# A minibinder for the small subunit of acetolactate synthase

The target, from the *Permianibacter* acetolactate synthase small subunit: MESVMFLTVRNNEGALERLLRVTRHRGFAVQSLQVQNSRSQDIYDVTLRLTGERATENLSRQLGKLVDVMSVNAVAEPMLLRSAV

The starting design, a 64-residue minibinder: SEEERRERIEARPISLIKKVAKKYPDERIIGTIYRDLTAEIETKKGIYPFDANTIEEVEAILLN

The two are predicted to dock like this:
């Protein structure tokens, strides 16, 4: 199952690396990491695409507890919703 | 472990994305790292492959 998370992340030392480490520790594979700078120098807009056997609710909550992470919004990928067989 | 291997390989493109985003905060910069460990950078001029020597290439794109 593929899921997409949209995060707002502070530009702290090691922030992206911690994000990835927590995600993998929870048993998700990262399909892509996308990082966009924002108009604020201190903030990244991050998109994670991930796959795993588990629902993402606990991962979203854990990521939101990181001091670097300001927000997390998780959605199911529309193509994954349409691929029921 | 495969996780440790991926972290080592990802460290370089992550570092480059962070440097470019910090140095050019007013430019629209989007960096993407894929599962196959290839990376891309998107600028106002297009989407380009991104590797260990790319910071100078990105700067050339942005400044030209």

The site combines a target helix, bearing Leu16, Glu17, Leu20, Arg21 and Arg24, with a strand running from Ala29 to Asn37 and the nearby Gln41 and Tyr44. The binder lays its first helix across this surface and pairs its first strand with the target's, backbone to backbone. All structures and binding effects described here come from computation, and none has been measured. Each variant is made from, and compared with, the best design so far, called the parent sequence.

## The start of the binder helix

The first mutation, Glu10 to Lys, replaces a binder residue that forms a salt bridge with target Arg24. The variant is predicted to associate far less readily than the parent sequence, and it has no reliable bound arrangement. The charge reversal probably turns attraction into repulsion.

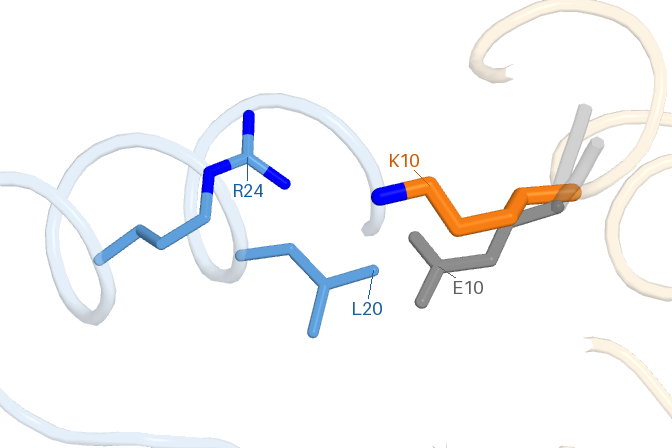
Glu10 to Lys near target Leu20 and Arg24, with the old side chain gray, the new one orange and the target residues blue. The close-ups each come from a single predicted structure, whose polar contacts are dashed; a bond that most other predictions lack is treated as absent in the text.

Binder Glu7, which forms a salt bridge with target Arg21, is next changed to Thr. The mutation weakens the modelled interaction. Threonine only grazes target Arg24, and presumably lacks both the reach and the charge to engage Arg21.

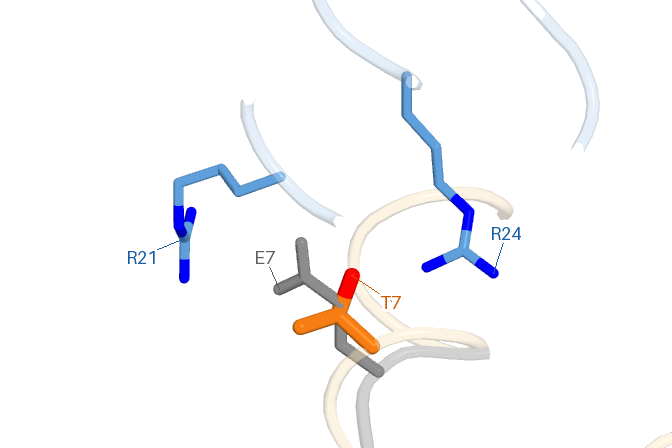
Glu7 to Thr, with target Arg21 and Arg24.

Arg6 to Asp removes a binder positive charge lying close to target Arg24. Set against the parent sequence, this variant is a much weaker predicted binder, with no dependable placement on the target. Simple electrostatics would suggest the opposite, and the contacts leave the result unexplained.

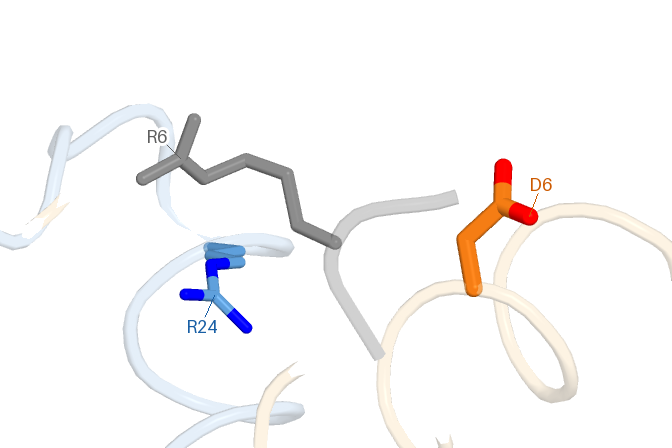
Arg6 to Asp, laid onto the parent's pose beside target Arg24.

## The middle of the helix

Ala11 to Ser and Lys18 to Gln are introduced together. Binder Ala11 has no steady target contact, while Lys18 rests against target Leu16 and Tyr44 and forms a salt bridge with target Glu17. With both mutations in place, predicted binding is stronger, and this variant becomes the parent sequence. Ser11 makes no lasting contact. Gln18 gives up the salt bridge, keeps the packing and adds a hydrogen bond from its backbone to Tyr44. A neutral amide may suit this partly nonpolar spot, although this comparison cannot separate the two mutations.

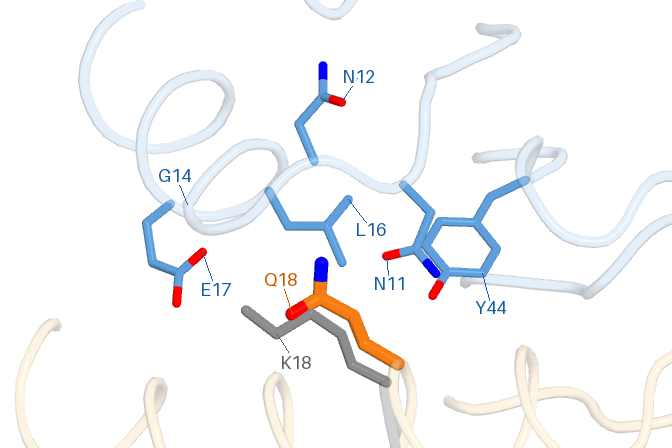
Lys18 to Gln, with target residues including Leu16, Glu17 and Tyr44.

Ser15 to Asp alters a binder position with no regular contact with the target. The variant is expected to associate less readily than the parent sequence. Aspartate makes no steady contact either, so the interface offers no direct explanation.

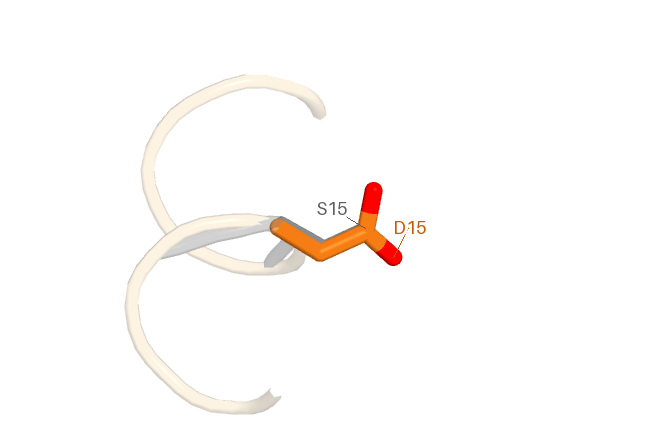
Ser15 to Asp, with no target residue near enough to be drawn.

## The strand edge and the flanking helix

Asp26 to Thr is combined with Ile29 to Leu. Binder Asp26 brushes target Arg39, and Ile29 both lies against target Asn37 and hydrogen-bonds to it through the backbone. The pair greatly weakens the predicted interaction. Thr26 has no steady contact, and Leu29 retains only the backbone pairing. Binder Thr32 gains a hydrogen bond to target Gln34, but binder Ala21 loses touch with Asn37. A looser fit around Asn37 is a plausible cause, though either mutation could be responsible.

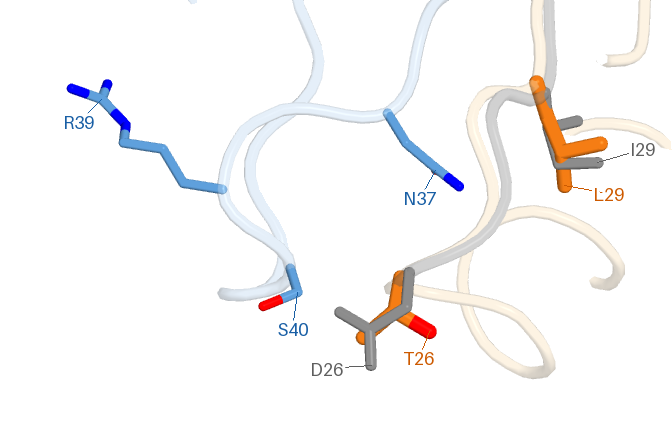
Ile29 to Leu and Asp26 to Thr, with target Asn37, Arg39 and Ser40.

Binder Ile33, whose backbone pairs with target Leu33, is changed to Thr. This variant is a far weaker binder in the model, and its position on the target is uncertain. Threonine keeps the branched shape and could make the same backbone bonds, so the loss of hydrophobic bulk is the likelier cause.

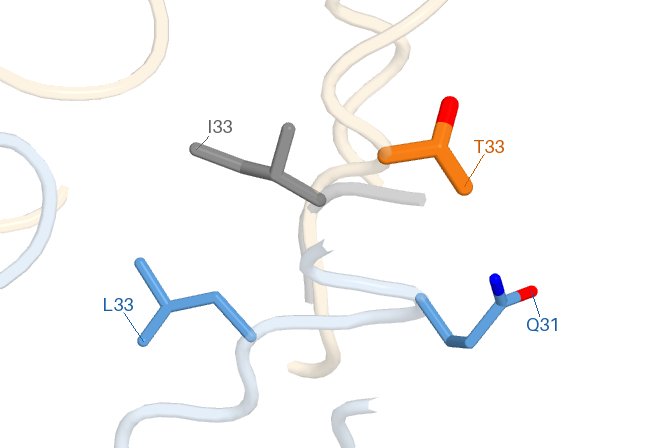
Ile33 to Thr, with target Gln31 and Leu33.

Ile29 to Glu returns to the binder residue that packs and pairs with target Asn37. With glutamate in place, computed binding is much weaker, and no convincing complex emerges. Together with the leucine variant, this suggests that the position favors isoleucine, whose branching close to the backbone suits a strand.

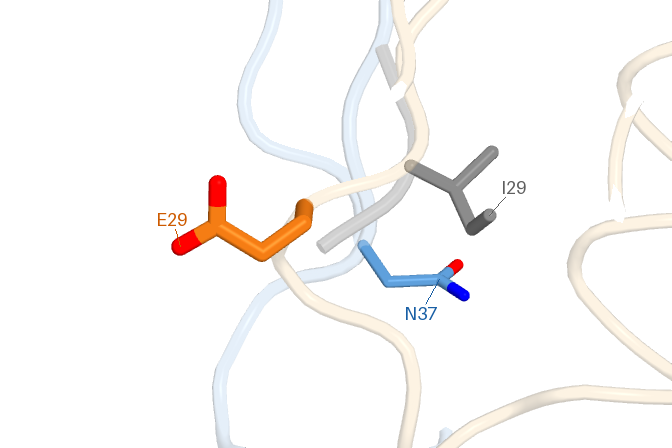
Ile29 to Glu beside target Asn37.

On the binder helix, Glu7 to Tyr replaces the salt-bridge partner of target Arg21 with an aromatic ring. The variant is predicted to associate far less readily than the parent sequence. Tyrosine lies against target Leu20, Arg21 and Arg24, but the added packing apparently cannot replace the charge pair, which the threonine variant also lacks.

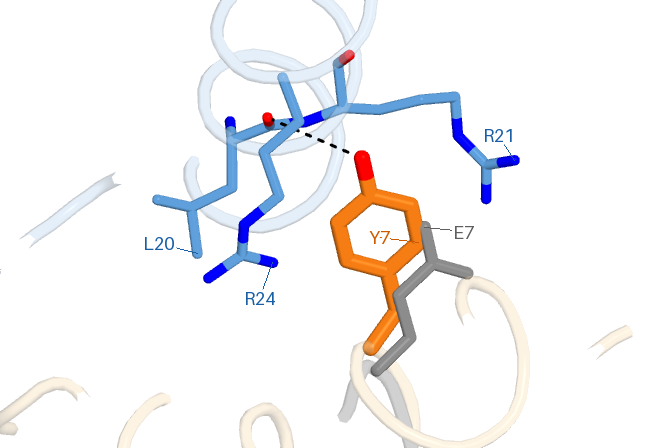
Glu7 to Tyr, with target Leu20, Arg21 and Arg24.

Glu3 to Trp and Ile17 to Pro change two binder helix residues, which touch target Arg24 and Val35, respectively. Together they sharply weaken the modelled interaction and leave no trustworthy binding geometry. Proline may disrupt the helix, and tryptophan removes an acid near the target arginines, but their effects cannot be told apart.

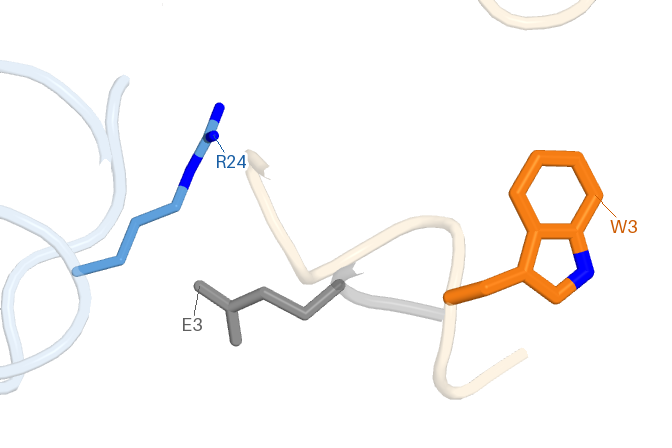
Glu3 to Trp, laid onto the parent's pose beside target Arg24.

Gly31 to Arg and Tyr34 to Glu both fall in the binder strand, where Gly31 pairs with the backbone of target Val35 and Tyr34 leans on target Ser32. The variant is a much weaker predicted binder than the parent sequence and cannot be placed with confidence. Arginine may crowd the paired strands, or the aromatic contact may be missed, or both.

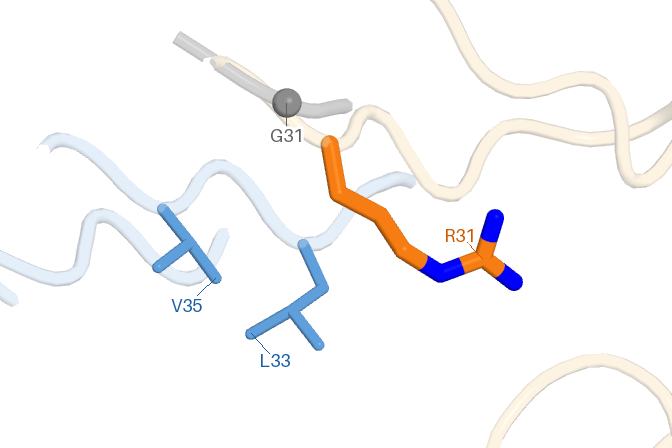
Gly31 to Arg, laid onto the parent's pose near target Leu33 and Val35.

## The surface from target Gln34 to Tyr44

Ala21 to Met lengthens a binder side chain that touches target Asn37 and Tyr44. With methionine in place, predicted binding is far stronger, and the variant becomes the new parent sequence. Met21 reaches target Val35 and Gln36 as well, and binder Gln18 gains a side-chain hydrogen bond to Tyr44. Two binder contacts disappear, those of Ile17 with Val35 and of the Tyr24 backbone with Asn37. The flexible, nonpolar side chain probably fills space that alanine leaves empty.

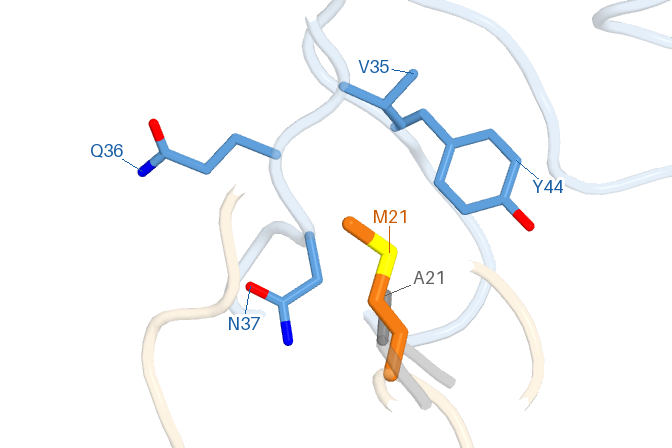
Ala21 to Met, with target Val35, Gln36, Asn37 and Tyr44.

Ile30 to Ala trims a binder residue lying across target Gln34 and Gln36. The variant is expected to associate about as readily as the parent sequence, and is not carried forward. Ala30 still touches Gln36, and binder Arg28 now does too, perhaps making up for the lost contact with Gln34.

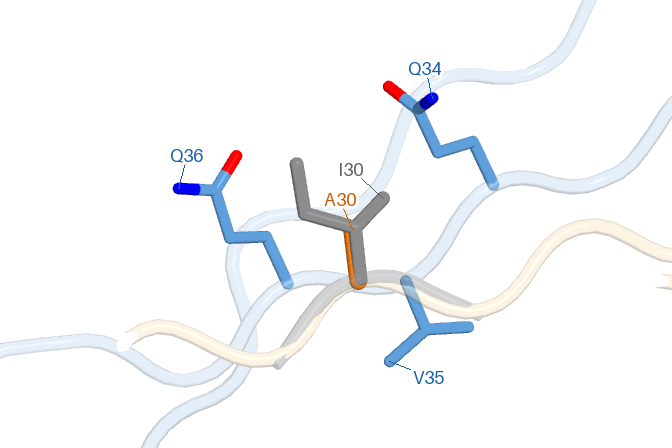
Ile30 to Ala, with target Gln34, Val35 and Gln36.

Met21 to Ser is paired with Glu27 to Gln. Binder Met21 covers target Val35 to Asn37 and Tyr44, and the Glu27 backbone bonds to Asn37. These mutations greatly weaken the computed interaction. Gln27 keeps its bond, but Ser21 reaches only Tyr44. The binder's earlier Ile17 and Tyr24 contacts return, and its Gln18 side-chain bond is lost. This near reversal of the methionine's effects points to position 21, although the mutation is not tested alone.

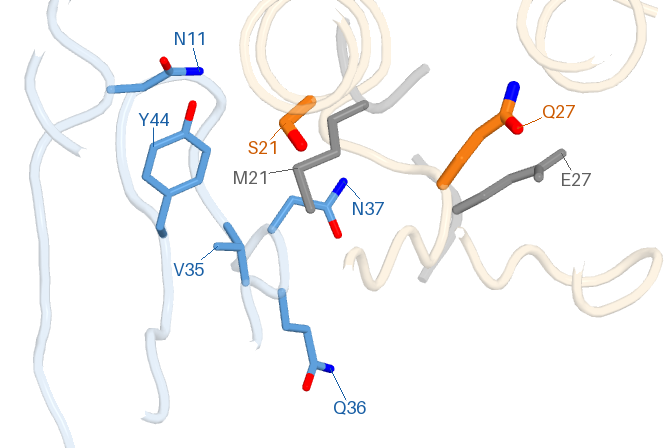
Met21 to Ser and Glu27 to Gln, with target residues including Val35, Gln36, Asn37 and Tyr44.

## The helix facing target Leu16 and Tyr44

Pro13 to Arg accompanies Gln18 to Lys. Binder Pro13 has no steady target contact, whereas Gln18 hydrogen-bonds to target Tyr44. Set against the parent sequence, the variant is a weaker predicted binder. Arg13 finds no partner, and Lys18 merely rests on Tyr44. Binder Ser11 now touches and hydrogen-bonds to target Glu17, and binder Ile14 meets target Leu33. The lost bond to Tyr44 may contribute, but neither mutation is isolated here.

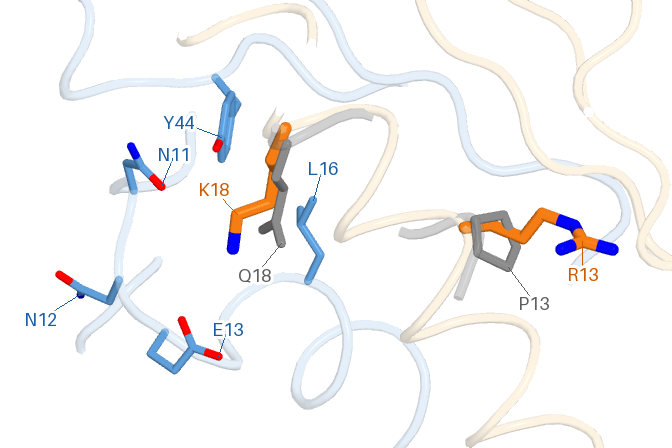
Gln18 to Lys and Pro13 to Arg, with target residues including Asn11, Leu16 and Tyr44.

Lys22 to Ala shortens a binder side chain that makes no lasting contact with the target. Modelled binding is about the same, and the parent sequence is retained. Ala22 also stays clear of the target, consistent with a position that contributes little directly.

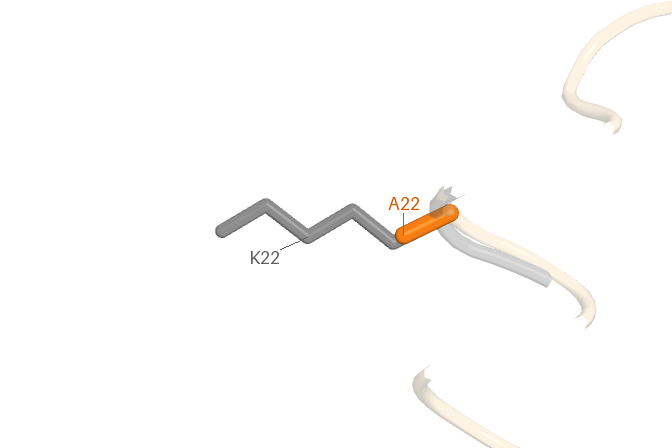
Lys22 to Ala, with no target residue within drawing range.

Ser15 to Asp is now combined with Gln18 to Lys, changing a binder residue without steady contacts and the one bonded to target Tyr44. The variant is predicted to associate about as readily as the parent sequence, which is kept. Asp15 sits near the like-charged target Glu17, and Lys18 only skims target Gly14, Leu16, Glu17 and Tyr44. These contacts do not explain why predicted binding holds up.

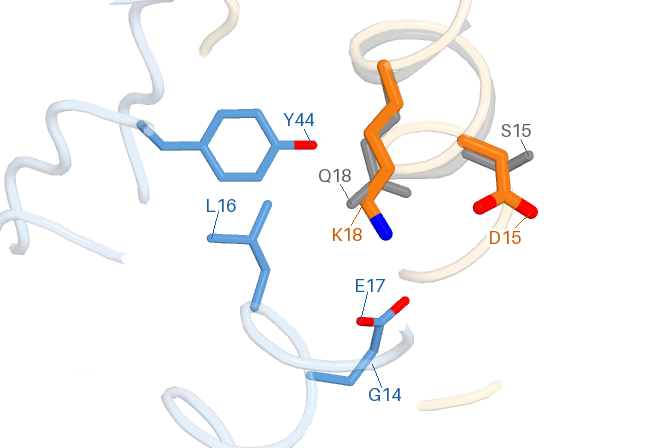
Gln18 to Lys and Ser15 to Asp, with target Gly14, Leu16, Glu17 and Tyr44.

Gln18 to Lys is then made alone, again replacing the binder's hydrogen-bond partner for target Tyr44. It greatly weakens the predicted interaction, even though lysine packs against target Leu16 and Tyr44 and restores the salt bridge with target Glu17. Glutamine thus appears better suited here, possibly through its bond to Tyr44. The preference depends on context, however, since lysine is tolerated alongside Asp15.

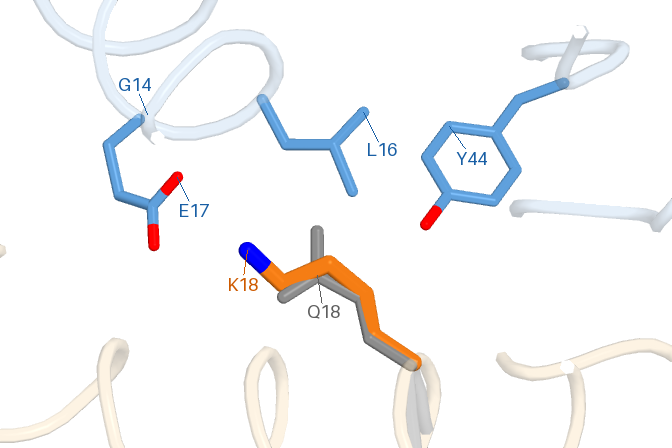
Gln18 to Lys, with target Gly14, Leu16, Glu17 and Tyr44.

Gln18 to Ala removes the binder amide that bonds to target Tyr44. This variant is a far weaker computed binder than the parent sequence. The Ala18 backbone hydrogen-bonds to target Asn11, and binder Lys22 bonds to the backbone of the same residue. In this setting, these bonds apparently cannot replace the contact with Tyr44.

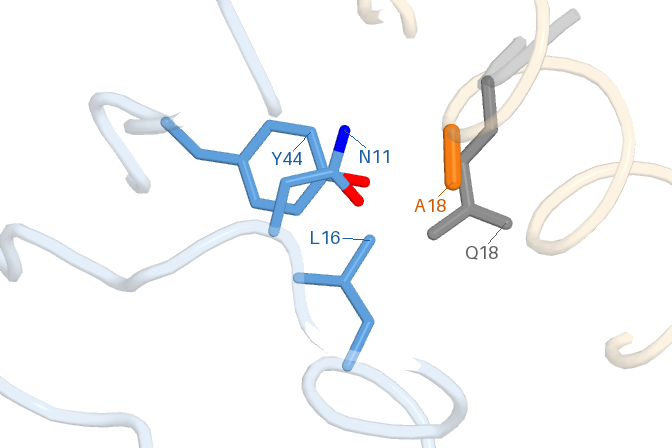
Gln18 to Ala, with target Asn11, Leu16 and Tyr44.

## The complete interface

The best design carries Ala11 to Ser, Lys18 to Gln and Ala21 to Met. It is predicted to bind far better than the starting design, with a confidently modelled interface.

Its sequence is: SEEERRERIESRPISLIQKVMKKYPDERIIGTIYRDLTAEIETKKGIYPFDANTIEEVEAILLN

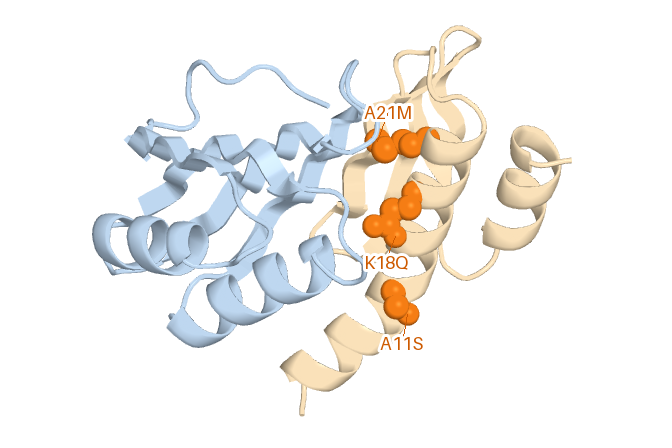
The final complex, with the target pale blue, the binder pale orange and the side chains that differ from the start as orange spheres.

The predictions favor a binder with acidic side chains at positions 7 and 10, facing target Arg21 and Arg24. Further along the helix, they favor a long, nonpolar methionine at 21 to cover target Val35 to Asn37 and Tyr44, and a neutral glutamine at 18 to hydrogen-bond with Tyr44. The binder strand should pair with the target's from Gln31 to Asn37, keeping isoleucine at 29 and 33. Binder Gly31 and Tyr34, changed only together, are best retained, while positions 22 and 30 each tolerate alanine.

The predictions disfavor losing either helix salt bridge, a small residue at binder position 21, alanine or lysine as a lone change at 18, and polar replacements for isoleucines 29 and 33. Aspartate at binder position 6 is also disfavored, despite the nearby target arginine, and proline at 17 is a likely hazard, though it is never tested alone.